The binder covers a largely helical face of its target, a CheY-like chemotaxis protein from Bacteroidota, along with the neighboring loops. This surface mixes nonpolar patches with charged side chains.

Target sequence: MKKILLVEDDEDKRKQLVNFINLKIPSELTEARSFQSGLKALKSQSFDLILLDMTMPTFDINPPKEGGGRSQPFGGEMLLAEMVRREINTKVIVVTQFDLFGKGDEEITLKDLDVRLKERFPDNYLGAIPYRISYTSWEDALFTKIMDLENQ

Starting 90-residue minibinder: MSLREKIEKKLDELLEEVKGKYEPDMAEVLVAKAVYTVDPEKYLALDKETARRHNKAIDELEAEKNKIFEEFKKKLKPIVDDIIKDLEKL

The two are predicted to dock like this:
Amino acid sequence: MKKILLVEDDEDKRKQLVNFINLKIPSELTEARSFQSGLKALKSQSFDLILLDMTMPTFDINPPKEGGGRSQPFGGEMLLAEMVRREINTKVIVVTQFDLFGKGDEEITLKDLDVRLKERFPDNYLGAIPYRISYTSWEDALFTKIMDLENQ
Amino acid sequence: MSLREKIEKKLDELLEEVKGKYEPDMAEVLVAKAVYTVDPEKYLALDKETARRHNKAIDELEAEKNKIFEEFKKKLKPIVDDIIKDLEKL
Repeated sequence: MKKILLVEDDEDKRKQLVNFINLKIPSELTEARSFQSGLKALKSQSFDLILLDMTMPTFDINPPKEGGGRSQPFGGEMLLAEMVRREINTKVIVVTQFDLFGKGDEEITLKDLDVRLKERFPDNYLGAIPYRISYTSWEDALFTKIMDLENQ
Repeated sequence: MSLREKIEKKLDELLEEVKGKYEPDMAEVLVAKAVYTVDPEKYLALDKETARRHNKAIDELEAEKNKIFEEFKKKLKPIVDDIIKDLEKL
């Protein structure tokens, strides 16, 4: 049975991903909603796969009394970096609803980000899947990527 | 519930809330954010032995932070108990 970590802050997207995984992928699913809680999970137990959003807050958001942290456009990339530095070799699929990342001179497309992640994290990063709430094409793409991992 | 039980329950709830903010790998999160956002290429280029040394220091600091918090709790509880005893006299 696969152990899957989902790192996703957006409630609607997270619910759709959780529902899809529970219906289609026999797995033990763990959820994290920030860079910090994702890192804690990865250091606490082993996972077979991570489904990772690129943009996430540093800490879990605690409305309204205490700040969590602002979403970071490369929060997922930072998590991948800490995985490498901790020699955590878990495979990672990025699931993102954004086409553009960063600001100004550092702004890049999803295509450019995919190339960068493959270069920087060749032992972890399996690729990115575009997510749009009104379409279901991400389901087939995600299922195929997960099944390819199992067959290898 | 007695006055003591109400106050002790509230204190435990507050201590759990505070722990939730400090228990997560605070030092590692701060290091990653500060260093990766400034120079990710150099951060990733450090060899494994060097990264292990940095991570060991981070882990030791986290352990000491957690130990300090437990000692804080141990010193707080008698103060609260003394307050409760005086309140019970009213």

On the target, F35, L39, F59, M78, A81 and F121 supply nonpolar surface, while K43, R85, R86 and R120 bring positive charge and E77, E82 and E87 negative charge. The binder meets them with helices 2, 3 and 4.

All structures and effects on binding described here are computed, not measured. Each design is compared with its parent, the best design so far.

## Design 1: K33E

Binder K33, in helix 2, hydrogen-bonds to target T58 and lies against M78. Reversing its charge is predicted to impair binding. The variant cannot be placed reliably on the target, so no contacts explain the result.

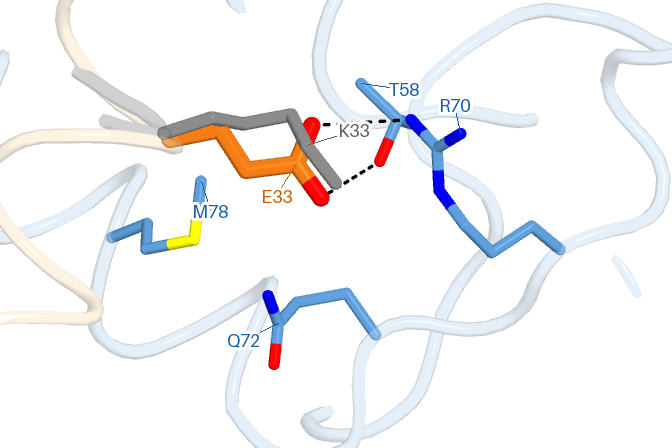
K33E near target T58, R70, Q72 and M78, with the old side chain gray, the new one orange and target residues blue. Only one of the repeated predictions is pictured each time, with dashes for its possible hydrogen bonds; some don't hold up in repeat predictions, and the text doesn't count them.

## Design 2: P40A, H54Q, N55V

P40 in helix 3 rests against target R120. In helix 4, H54 grazes target R85, while N55 hydrogen-bonds to that residue's backbone and touches R86. The calculation disfavors the combination. It yields no dependable binding mode, and no single change can be blamed.

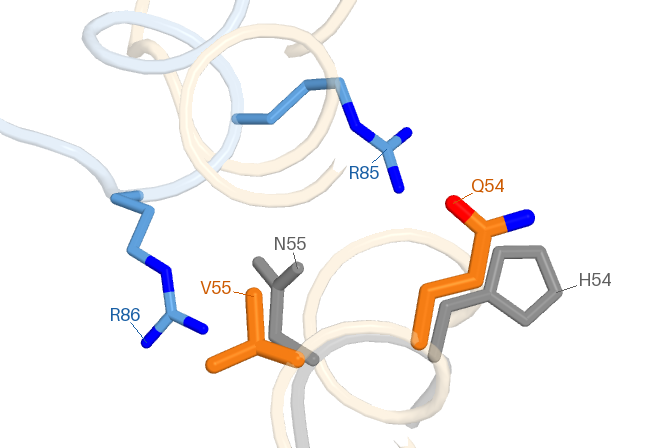
N55V and H54Q laid onto the parent's pose, beside target R85 and R86.

## Design 3: P40G

Here only the proline next to target R120 changes. Predicted affinity is lower, and the binder's placement is uncertain. Flexible glycine may loosen helix 3 as well as removing a contact.

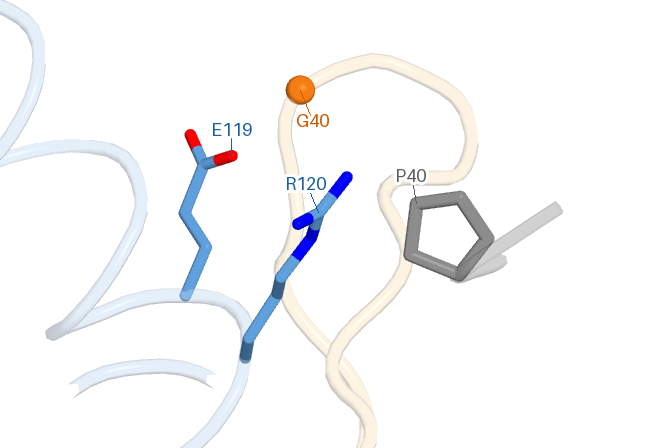
P40G superimposed on the parent's pose, with target E119 and R120.

## Design 4: Y43E, A51Q, D59Q

Y43 in helix 3 lies against target E82 and R85 and hydrogen-bonds to both. In helix 4, A51 brushes R85, and D59 forms salt bridges with target K43 and R86. This design scores below the parent and has no reliable pose. Replacing a ring with an acid near E82 could be costly, as could losing the charge of D59.

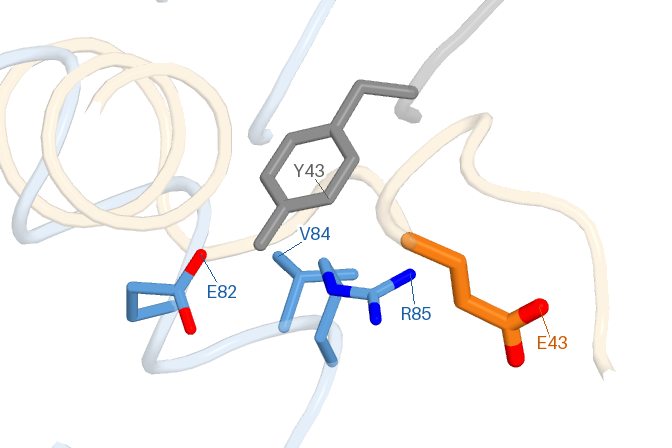
Y43E laid onto the parent's pose, near target E82, V84 and R85.

## Design 5: I68T

I68 sits in a binder loop and makes no lasting contact with the target. Threonine is predicted to improve binding greatly, and this design becomes the parent.

T68 makes no lasting contact either, but the interface shifts elsewhere. Binder V18 meets target F59, binder P24 leaves Q36, and binder D25 trades K43 for a salt bridge with K40 and a hydrogen bond to Q36. The smaller, more polar residue may act indirectly, by altering how the helices settle.

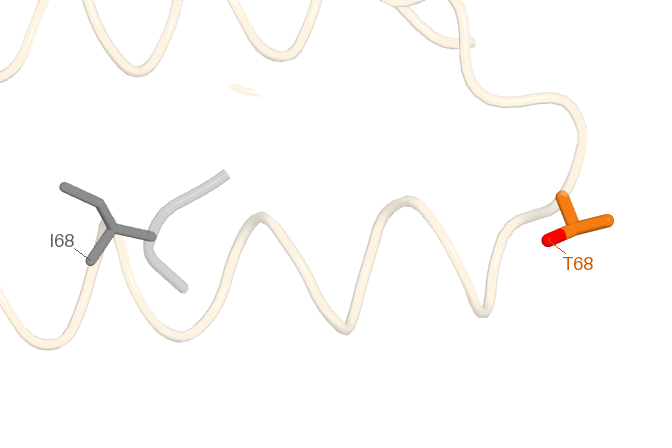
I68T, with the old binder laid onto the new pose and no target residue close enough to draw.

## Design 6: Y36Q, P40V, N55D

Y36 in helix 2 hydrogen-bonds to target E77 and R120 and covers M78 and A81. Binder P40 touches R120, and N55 hydrogen-bonds to R85. Together the changes are predicted to be neutral, so the parent stays.

Binder Q36 bonds to target E82 and the M78 backbone, V40 makes only glancing contact, and D55 pairs with R85 and R86. New polar contacts may offset the loss of the ring.

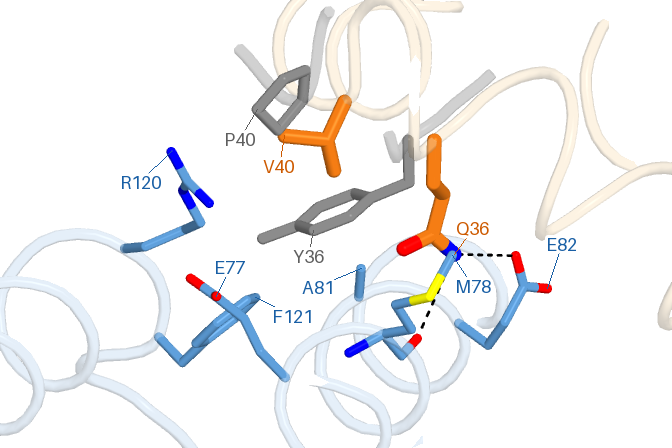
Y36Q and P40V among target E77, M78, A81, E82, R120 and F121.

## Design 7: V29I, D59W, E62W

V29 in helix 2 nestles against target F35, Q36 and F59. In helix 4, D59 and E62 both pair with target K43, and D59 also with R86. Predicted affinity is lower. I29 keeps the same neighbors, but neither tryptophan holds a contact, which suggests that the lost salt bridges are the cost.

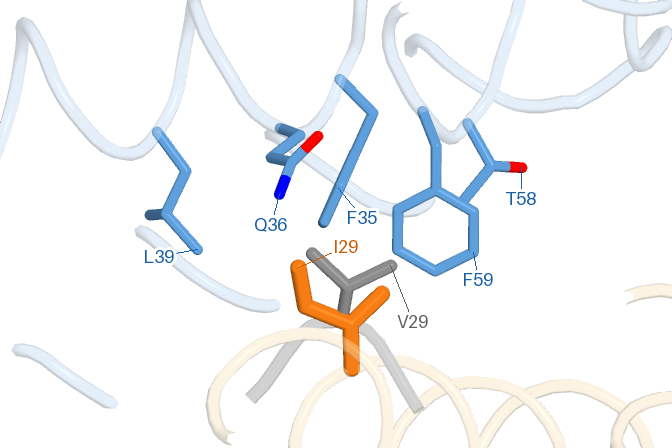
V29I with target F35, Q36, L39, T58 and F59.

## Design 8: L46Y

L46, in a binder loop, only skims target R85. With tyrosine, predicted affinity is about the same, and the change is not kept. The ring leans on R85, but binder N55 loses a hydrogen bond to that arginine, perhaps canceling the gain.

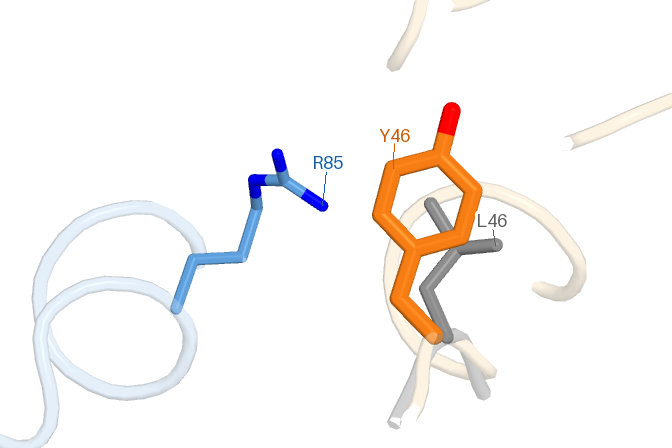
L46Y beside target R85.

## Design 9: Y22W, K33E, N55V

Binder loop residue Y22 has no stable partner on the target. K33 contacts target T58 and M78, and N55 contacts R85 and R86. The combination is predicted to be beneficial and becomes the parent.

E33 keeps the lysine's partners, adding a hydrogen bond to target Q72 and a salt bridge with R70. V55 still touches R86, and W22 has no regular contact. Elsewhere, binder E17 also pairs with R70, and L30 meets target F59.

Engaging the R70 loop is a plausible reason, but no change is isolated. K33E alone is disfavored in design 1, so its effect may depend on T68 or on the accompanying changes.

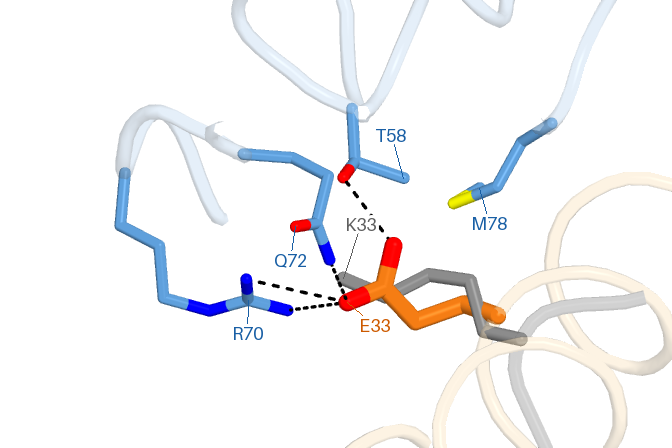
K33E with target T58, R70, Q72 and M78.

## Design 10: K21E, E33N, Y36I

Binder loop residue K21 grazes target E66, E33 engages T58, R70, Q72 and M78, and Y36 bonds to E77 and R120. These changes are predicted to be deleterious. E21 reaches target I61, but N33 loses R70 and Q72, and I36 retains only M78. The missing polar contacts probably outweigh the addition.

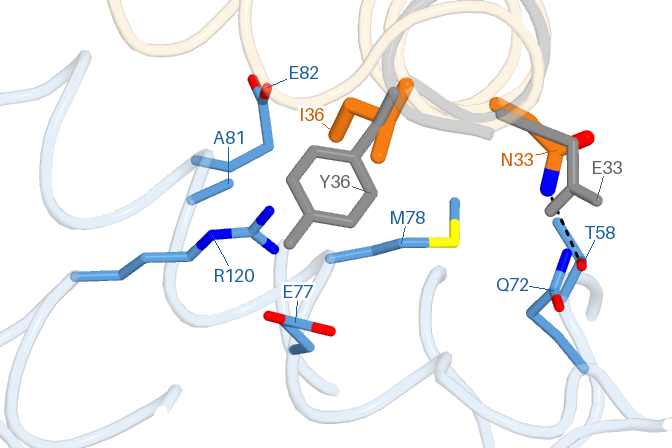
E33N and Y36I among target T58, Q72, E77, M78, A81, E82 and R120.

## Design 11: E33K, A51I, D59N

Binder E33 and D59 pair with target R70 and R86 respectively, and A51 sits against R85. The design scores below the parent. K33 still hydrogen-bonds to T58 and Q72, N59 bonds to R86, and I51 stays against R85. Both salt bridges are gone, however, suggesting that hydrogen bonds do not replace charge pairing in this parent.

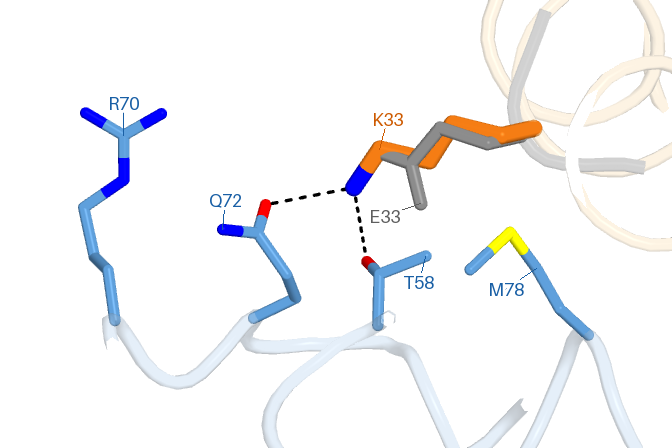
E33K near target T58, R70, Q72 and M78.

## Design 12: K21L

Binder K21 has only slight contact with target E66. Leucine is predicted to be neutral and is not retained. It settles against target I61, a contact that may be too peripheral to matter.

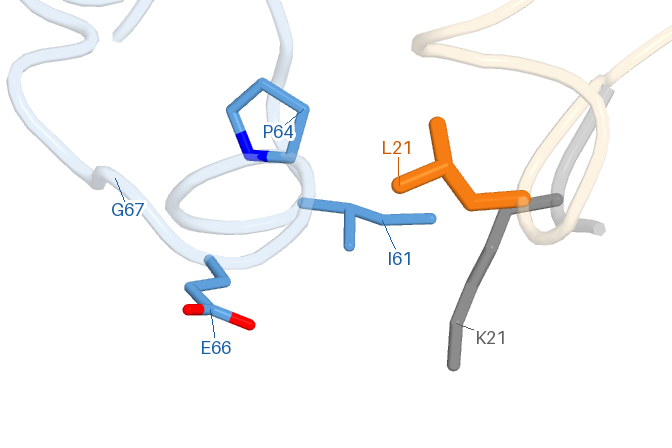
K21L with target I61, P64, E66 and G67.

## Design 13: K48S

K48 in helix 4 just reaches target E87. Serine scores about level with the parent, which stays. Its contact is similarly faint, so the lysine's charge seems to contribute little.

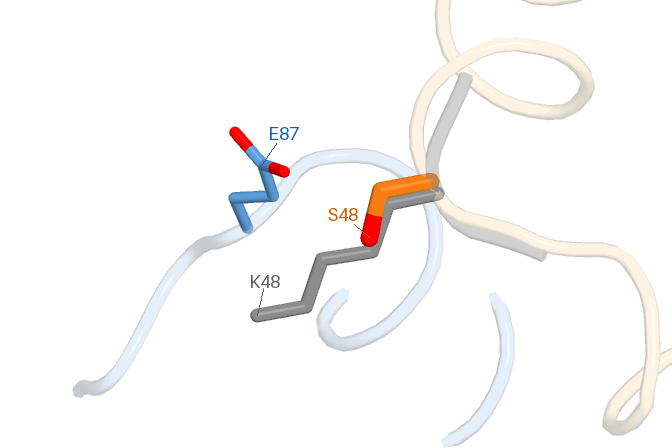
K48S beside target E87.

## Design 14: L46I

Binder L46 lies at the fringe of target R85. The calculation shows no clear preference, and leucine remains. Isoleucine also only skims R85, and a new hydrogen bond from binder H54 to that arginine brings no evident gain.

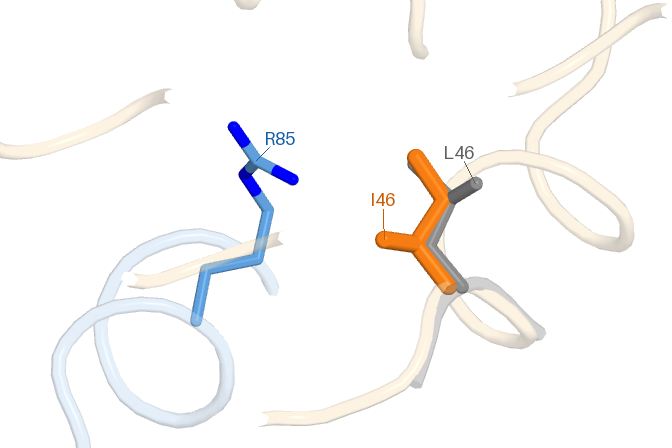
L46I next to target R85.

## Design 15: A32S

A32 in helix 2 is tucked against target F35 and E82. Predicted affinity is essentially unchanged, so alanine stays. Serine keeps both neighbors and hydrogen-bonds to E82, perhaps just repaying the cost of taking its hydroxyl out of water.

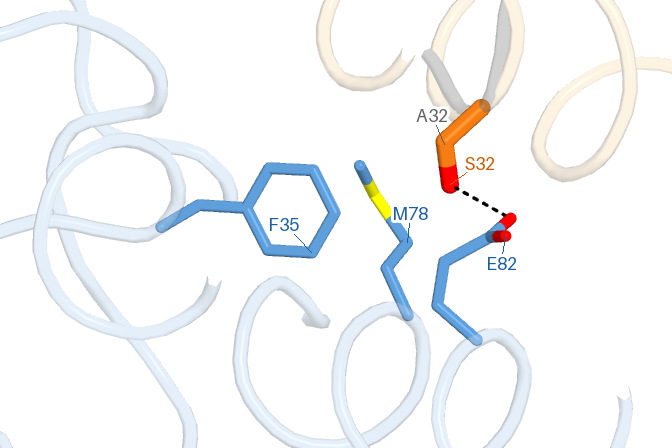
A32S with target F35, M78 and E82.

## Design 16: E41R

E41 in helix 3 forms a salt bridge with target R120. The reversal is predicted to be neutral and is not carried forward. It puts like charges close together, which mobile, solvated side chains may be able to tolerate.

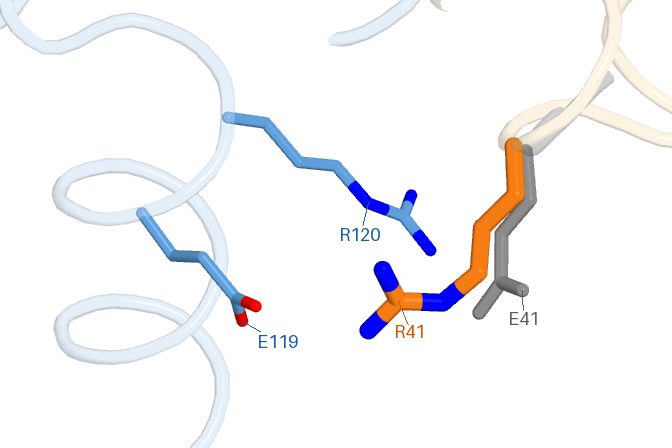
E41R near target E119 and R120.

## What the predictions favor

Design 9 is the best overall. It carries Y22W, K33E, N55V and I68T, has a confidently modeled interface, and is predicted to bind far better than the start.

Final sequence: MSLREKIEKKLDELLEEVKGKWEPDMAEVLVAEAVYTVDPEKYLALDKETARRHVKAIDELEAEKNKTFEEFKKKLKPIVDDIIKDLEKL

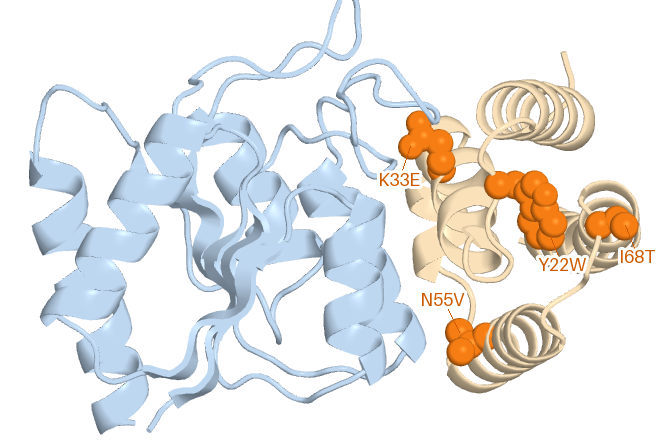
The final complex, with the target pale blue, the binder pale orange and side chains that differ from the start as orange spheres.

The favored model covers target F59 with nonpolar binder residues L14, V18, M26, V29 and L30, and places small A32 against F35 and L44 against A81 and F121. Binder Y36 and Y43 combine packing with hydrogen bonds, although glutamine at 36 is tolerated in one combination. Many of these positions are never varied, so their roles rest on the model alone.

Around them, the predictions favor binder acids facing the target's basic residues: E17 and E33 at R70, D25 at K40, E28 and E62 at K43, and E28 and D59 at R86. Glutamate at 33 is favored only alongside other changes. Threonine at 68, away from the interface, gives the clearest predicted gain from a single change.

The calculations argue against glycine at 40, and against the combinations that remove D59, Y43 or an established E33 salt bridge. The single changes tried at binder positions 21, 32, 41, 46 and 48 leave predicted affinity about the same, even where they add a contact.